# Fitting a nanobody to a RelE/ParE family toxin

How does a binder grip a surface where charged and greasy side chains lie side by side? This site, on a type II toxin-antitoxin RelE/ParE family toxin from the Bacteroidota/Chlorobiota group, is mostly helical, with a short stretch of strand. Covering its hydrocarbon can favor binding, but burying a charge without a partner costs energy.

Target sequence: MVKVIWTRRALNDLEEIGDYISKDSFQYARLTLSKLVDTDLLLSENPMIGRTVPELNDKSIREIIKGSYRIIYQMKNSNCVEILTVFHSSRLLNEKDF

Starting nanobody: QVKLQQSGGGLVQPGGSLRLSCAASESISIALEWGWYRQAPGNQRELVATISLLGTTYYADSVKGRFTISRDNAKNTVYLQMNNLEPGDTAVYYCNLFAKLRGERVSDYWGQGTQVTVSS

Here is the predicted structure of the unmutated complex.
Amino acid sequence: MVKVIWTRRALNDLEEIGDYISKDSFQYARLTLSKLVDTDLLLSENPMIGRTVPELNDKSIREIIKGSYRIIYQMKNSNCVEILTVFHSSRLLNEKDF
Amino acid sequence: QVKLQQSGGGLVQPGGSLRLSCAASESISIALEWGWYRQAPGNQRELVATISLLGTTYYADSVKGRFTISRDNAKNTVYLQMNNLEPGDTAVYYCNLFAKLRGERVSDYWGQGTQVTVSS
Repeated sequence: MVKVIWTRRALNDLEEIGDYISKDSFQYARLTLSKLVDTDLLLSENPMIGRTVPELNDKSIREIIKGSYRIIYQMKNSNCVEILTVFHSSRLLNEKDF
Repeated sequence: QVKLQQSGGGLVQPGGSLRLSCAASESISIALEWGWYRQAPGNQRELVATISLLGTTYYADSVKGRFTISRDNAKNTVYLQMNNLEPGDTAVYYCNLFAKLRGERVSDYWGQGTQVTVSS
């Protein structure tokens, strides 16, 4: 089992997603957040389950797509993965996200 | 088994104050939301207050300005400070935790309830 760490940026992203959805539905916000957070169980068991990010030429950075969201993570070492950011797929990935 | 242990509550006169506490028995990996709900006899359970992952709060209109939700992440505990209590606040109060606990999927956890009675 690989250790999965949520960076401060990724936690801020979860907060923003939850706040945005909660304007319309607390229940849907909770459902969406649970799906996003539960992705860390998949990464813990198989950190290579995602694909390399097509916008980037860095093989240590990978993504999992959950619904309309992209979860960007990085292989730090054989025992550790960091979730770097989570965002809606309509948003462009940029250098500041790293 | 994960338990939410509630404490506080009781009988108070109108205008009085009470503080409710609710603690999780296990370590929380990510606390997405803590909440306080209440249910008076014959009514549906209603939302009172929530506090989000990074501390954003929400309050029902009926308690705004009188109740304050807070938490202590080190103690895995949420609080509800209730001031200027009114007879209409009489209910069983339930804490709710929406979280990922160690080794588990994100789930809802509920306390057993604490009676608050405001006697006129």

All structures and binding effects here are computed, not measured. Numbering runs sequentially along each chain, without an antibody scheme, and residues are the binder's unless marked as the target's. Each variant is built on, and compared with, the template: the best design so far.

## CDR3 and the edge of CDR1

Does F98H/V106F weaken or strengthen binding?

Prediction: It weakens it greatly. In the template's CDR3, F98 rests against target R30 and V106 against target S34, V37 and D38. The variant has no reliable bound structure, so crowding by phenylalanine is only a guess.

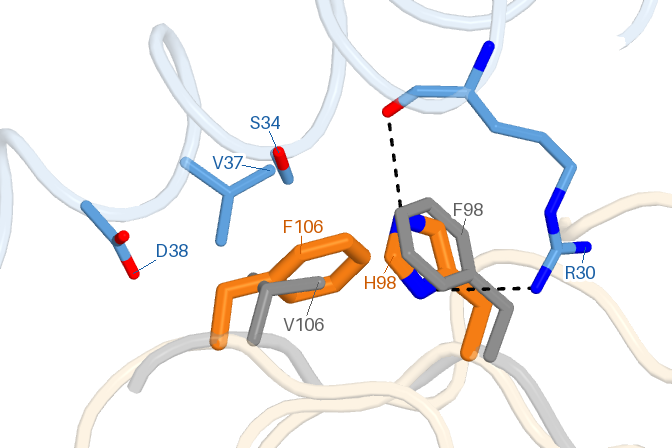
F98H/V106F near target R30, S34, V37 and D38, with old side chains gray, new ones orange and target residues blue. Only one of the repeated predictions is pictured each time, with dashes for its possible hydrogen bonds; the text follows the consensus of the predictions, so the two can differ.

Does binding survive S29Y/E104R intact?

Prediction: Yes, and it improves. S29 in CDR1 has no lasting contact, whereas tyrosine lies against target W6 and hydrogen-bonds to the target V4 backbone. R104 stays peripheral, and K100 gains a salt bridge to target D38. The ring and the added positive charge may both help. This becomes the template.

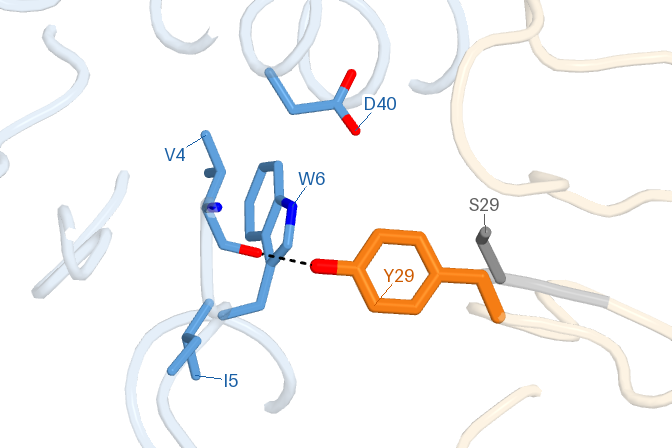
S29Y near target V4, I5 and W6.

Is F98Y/R105S/D108L deleterious to binding?

Prediction: Yes, severely. Y98 adds contact with target S34, but S105 largely lets go of target D38. L108 cannot keep the salt bridge to target R30, which also loses its hydrogen bond to N96. The blame cannot be divided.

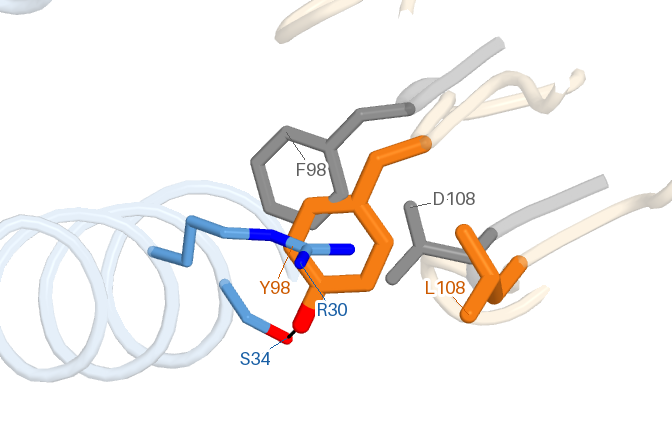
F98Y/D108L near target R30 and S34.

Before F98L/R105K goes on an order sheet, does it hurt binding?

Prediction: No, it's essentially neutral, and the template stays. Leucine still covers target R30, and lysine still lies along target D38. An aromatic ring at 98 appears dispensable.

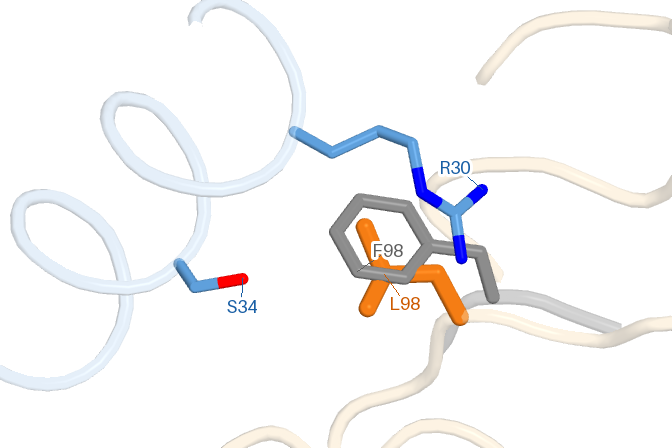
F98L near target R30 and S34.

## The loops along the target's helices

Is L32M/S52T/G103L affinity-enhancing, affinity-reducing or neutral?

Prediction: Affinity-reducing. M32 keeps target V37 and adds target L33, T52 in CDR2 keeps the hydrogen bond to target E15, and L103 only grazes the surface. These contacts do not explain the decline.

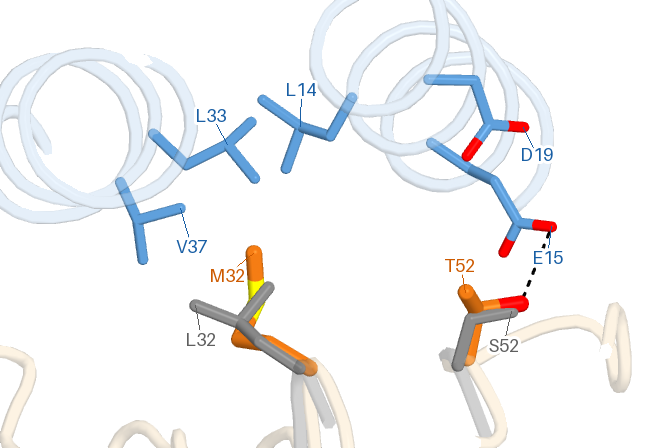
L32M/S52T near target E15, L33 and V37.

If we introduce L53V/F98E, should the binder improve?

Prediction: No, expect a steep decline. No dependable binding arrangement emerges. Valine may be too short to cover target L11 as leucine does, while glutamate puts a charge where a nonpolar ring meets target R30.

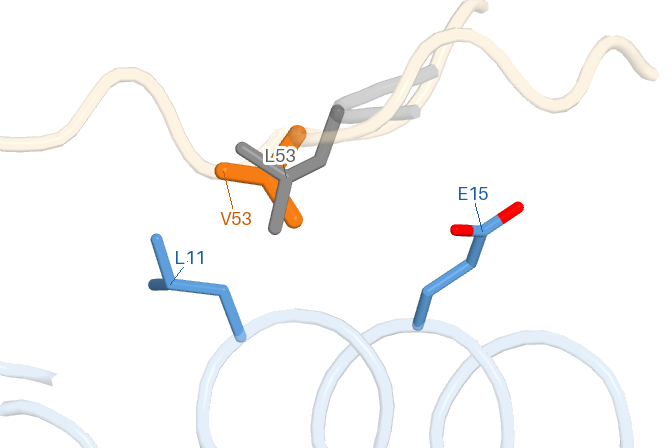
L53V near target L11 and E15.

Does S52G/F98L/G103M strengthen binding or weaken it?

Prediction: It weakens it sharply. G52 gives up the hydrogen bond to target E15, and M103 finds no stable partner. L98 still meets target R30 and was tolerated earlier, so suspicion falls on the other changes.

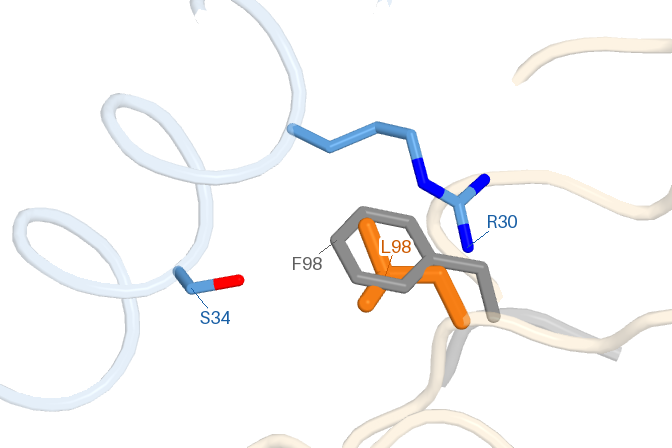
F98L beside target R30 and S34.

Does binding come through T56S/D108T intact?

Prediction: Yes, and it improves. Serine keeps threonine's hydrogen bond to target E15, while T108 forfeits the salt bridge to target R30. The contacts leave the gain unexplained, but that bridge seems expendable. Both changes enter the template.

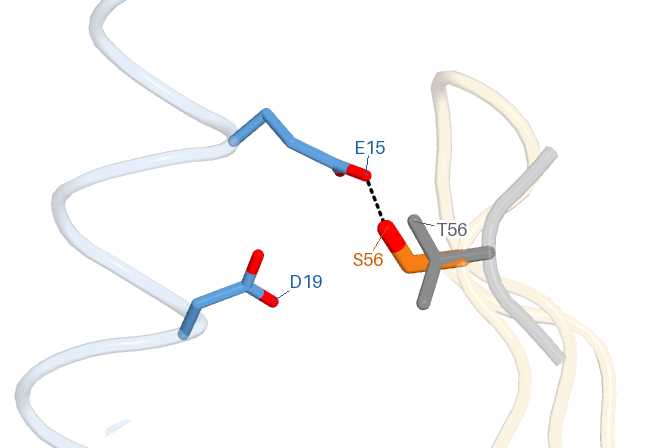
T56S near target E15 and D19.

Is A31P/R105Y/T108D deleterious?

Prediction: Yes, deleterious. Y105 extends from target D38 to target L41, and D108 restores the bridge to target R30, yet Y29 leaves target W6. P31, like alanine, makes no lasting contact, but its rigid backbone may reshape CDR1.

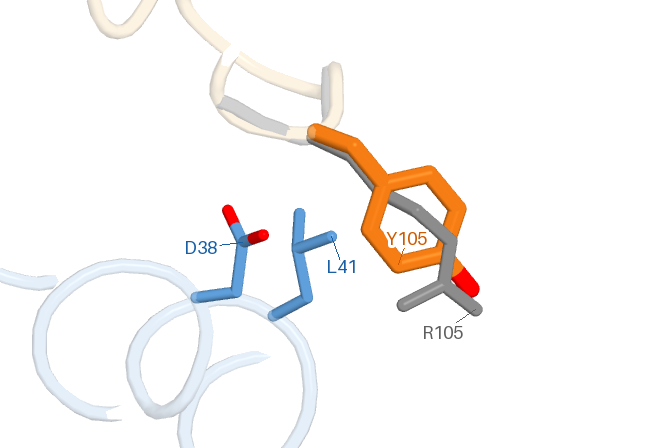
R105Y near target D38 and L41.

Would ordering L32Y/E33Y/R104K cost us binding?

Prediction: Yes, binding suffers badly. Y32 adds target L14, Y33 trades the salt bridge with target R30 for contact with target F26 and L33, and K104 remains marginal. Y29 loses its hold on the target's strand, suggesting that the bulky rings displace CDR1.

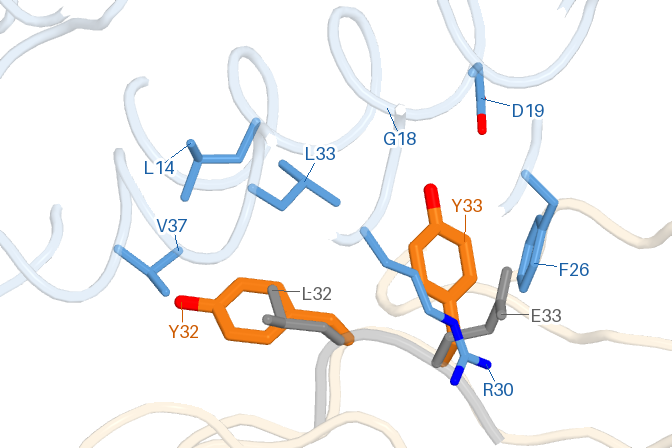
L32Y/E33Y near target L14, F26, R30, L33 and V37.

## CDR2 and its neighbors

How would you classify S52R/L53F/R105Y: enhancing, reducing or neutral?

Prediction: Affinity-enhancing. S52 only hydrogen-bonds to target E15. Arginine stretches along target E15 and G18, forms a salt bridge with target D19, and hydrogen-bonds to target S22 and the G18 backbone. F53 keeps target L11 covered, Y105 adds target L41, and the backbones of G55 and S56 now bond to target E15.

Arginine's reach and charge plausibly suit this acidic helix, though its share is not isolated. All three changes join the template.

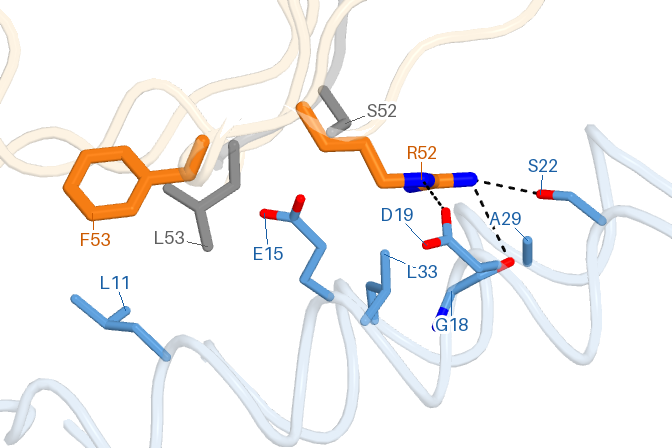
S52R/L53F near target L11, E15, G18, D19 and S22.

Should we expect improvement from L54N/G103M/T108E?

Prediction: No, expect a large decline. N54 loses leucine's contact with target N12, and backbone bonds from positions 54 through 56 to target E15 disappear. That loss apparently outweighs M103 reaching target M1 and E108 pairing with target R30.

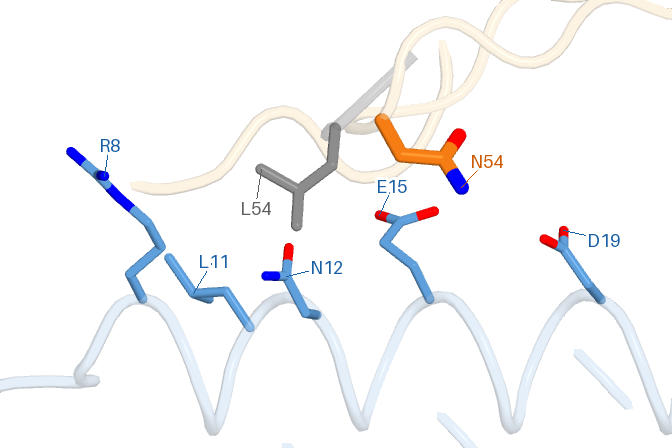
L54N near target N12 and E15.

Does R52K/F98Q/G103Y weaken or strengthen binding?

Prediction: It weakens it greatly. The binder shifts: K52 holds none of arginine's partners, Q98 leaves target R30 and L33, and Y103 merely brushes target K3. Lysine keeps the charge but lacks arginine's broad hydrogen-bonding head, which is one possible cause.

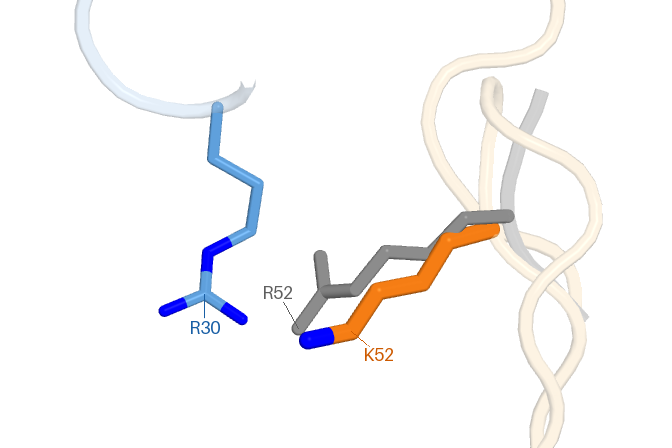
R52K, with the old binder laid onto the new pose and target R30 drawn.

Does binding survive F53N/R102K/Y105W intact?

Prediction: No, it weakens. W105 keeps tyrosine's partners, and K102 loses only a glancing touch on target V4. The likelier cause is small, polar N53, which hardly covers target L11 and loses the backbone bond to target E15.

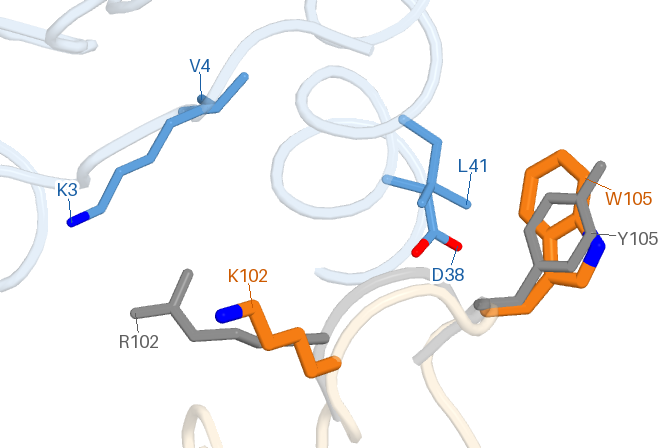
R102K/Y105W near target V4, D38 and L41.

## CDR3 and CDR2 across the site

Is G103I/V106N deleterious to binding?

Prediction: Yes, strongly. N106 hydrogen-bonds to target D38 but abandons valine's packing against target S34 and V37. I103 finds no partner, and I30 slips off target W6 and L11. A new salt bridge from R104 to target E45 seems poor compensation.

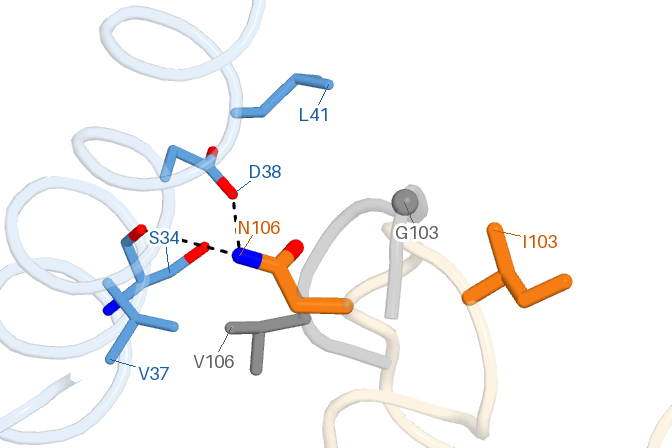
G103I/V106N near target S34, V37, D38 and L41.

Before we order S56T/F98W, does it hurt binding?

Prediction: Yes, considerably. W98 adds a hydrogen bond to target S34, but T56 loses serine's bond to target D19, and backbone bonds from 55 and 56 to target E15 vanish. Either larger side chain could be unseating CDR2.

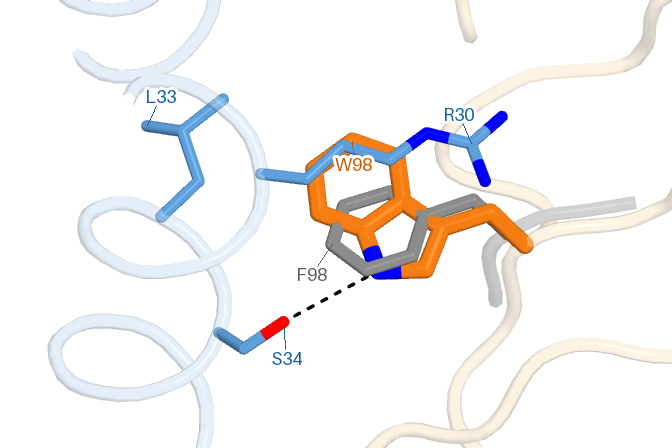
F98W near target R30, L33 and S34.

Does R52S/L54I count as enhancing, reducing or neutral?

Prediction: Strongly affinity-reducing. Serine regains its bond to target E15 but cannot reach target D19 or S22. I54 still touches target N12 and E15, yet the loop's backbone bonds from 54 through 56 are lost. Arginine and leucine may position CDR2 together.

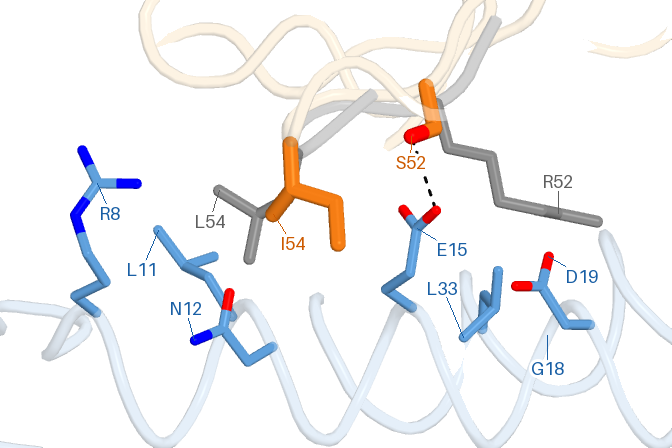
R52S/L54I near target N12, E15, G18 and D19.

If we introduce F53P/V106L, should the binder improve?

Prediction: No, expect a decline. Proline leaves target L11 and has no backbone NH to offer target E15. L106 keeps its backbone bond to target D38 and reaches target L33, while L32 loses target V37, possibly through crowding.

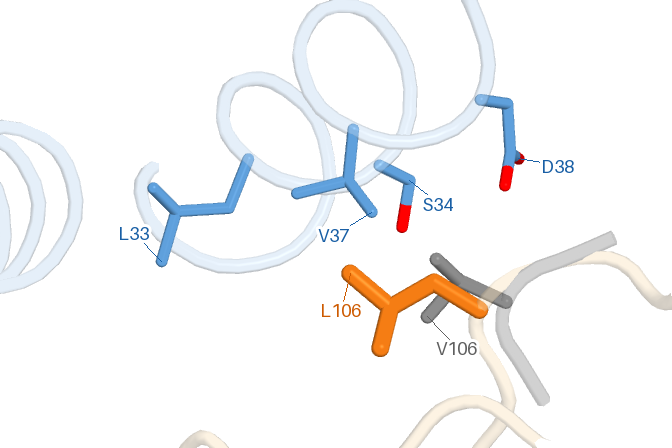
V106L near target L33, S34, V37 and D38.

Does F98H/V106A weaken or strengthen binding?

Prediction: Neither; it's steady, and the template stays. H98 gives up target L33 but keeps target R30 and hydrogen-bonds to target S34. A106 loses target V37 but retains the backbone bond to target D38. This points toward V106F as the trouble in F98H/V106F, although the templates differ.

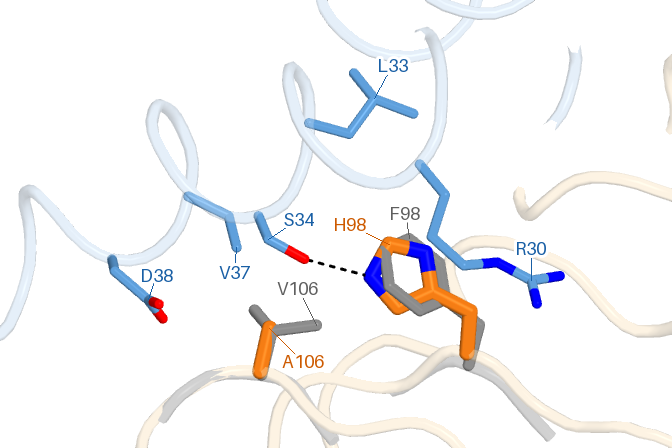
F98H/V106A near target R30, L33, S34, V37 and D38.

## The whole interface

The best design combines S29Y/S52R/L53F/T56S/E104R/R105Y/D108T. It is predicted to bind far better than the start, with a confidently modelled interface.

Final nanobody: QVKLQQSGGGLVQPGGSLRLSCAASESIYIALEWGWYRQAPGNQRELVATIRFLGSTYYADSVKGRFTISRDNAKNTVYLQMNNLEPGDTAVYYCNLFAKLRGRYVSTYWGQGTQVTVSS

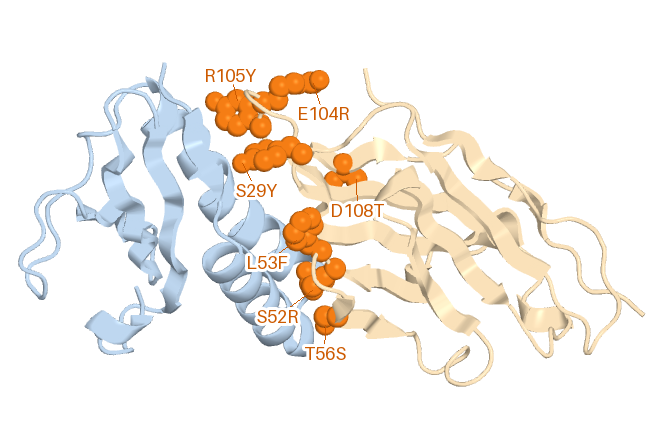
The final complex, with target pale blue, binder pale orange and side chains that differ from the start as orange spheres.

What does this target want? Because changes always come in groups, preferences at single positions remain inferences. In CDR2, the predictions favor arginine at 52 for target D19 and S22, a large hydrophobic residue at 53 over target L11, and L54 and S56 in a loop whose backbone bonds to target E15.

In CDR1, they favor Y29 and I30 against target W6, L32 against target V37, and E33 paired with target R30. In CDR3, they favor phenylalanine at 98 against target R30, with leucine or histidine tolerated in some combinations. They also favor K100 beside target D38 and D40, Y105 over target D38 and L41, and a small nonpolar residue at 106.

The predictions argue against bulk at 106, asparagine or proline at 53, and replacing G103, since every variant that replaces it fares worse. An extra salt bridge is not enough to recommend a change, especially if CDR1 or CDR2 loses its seat.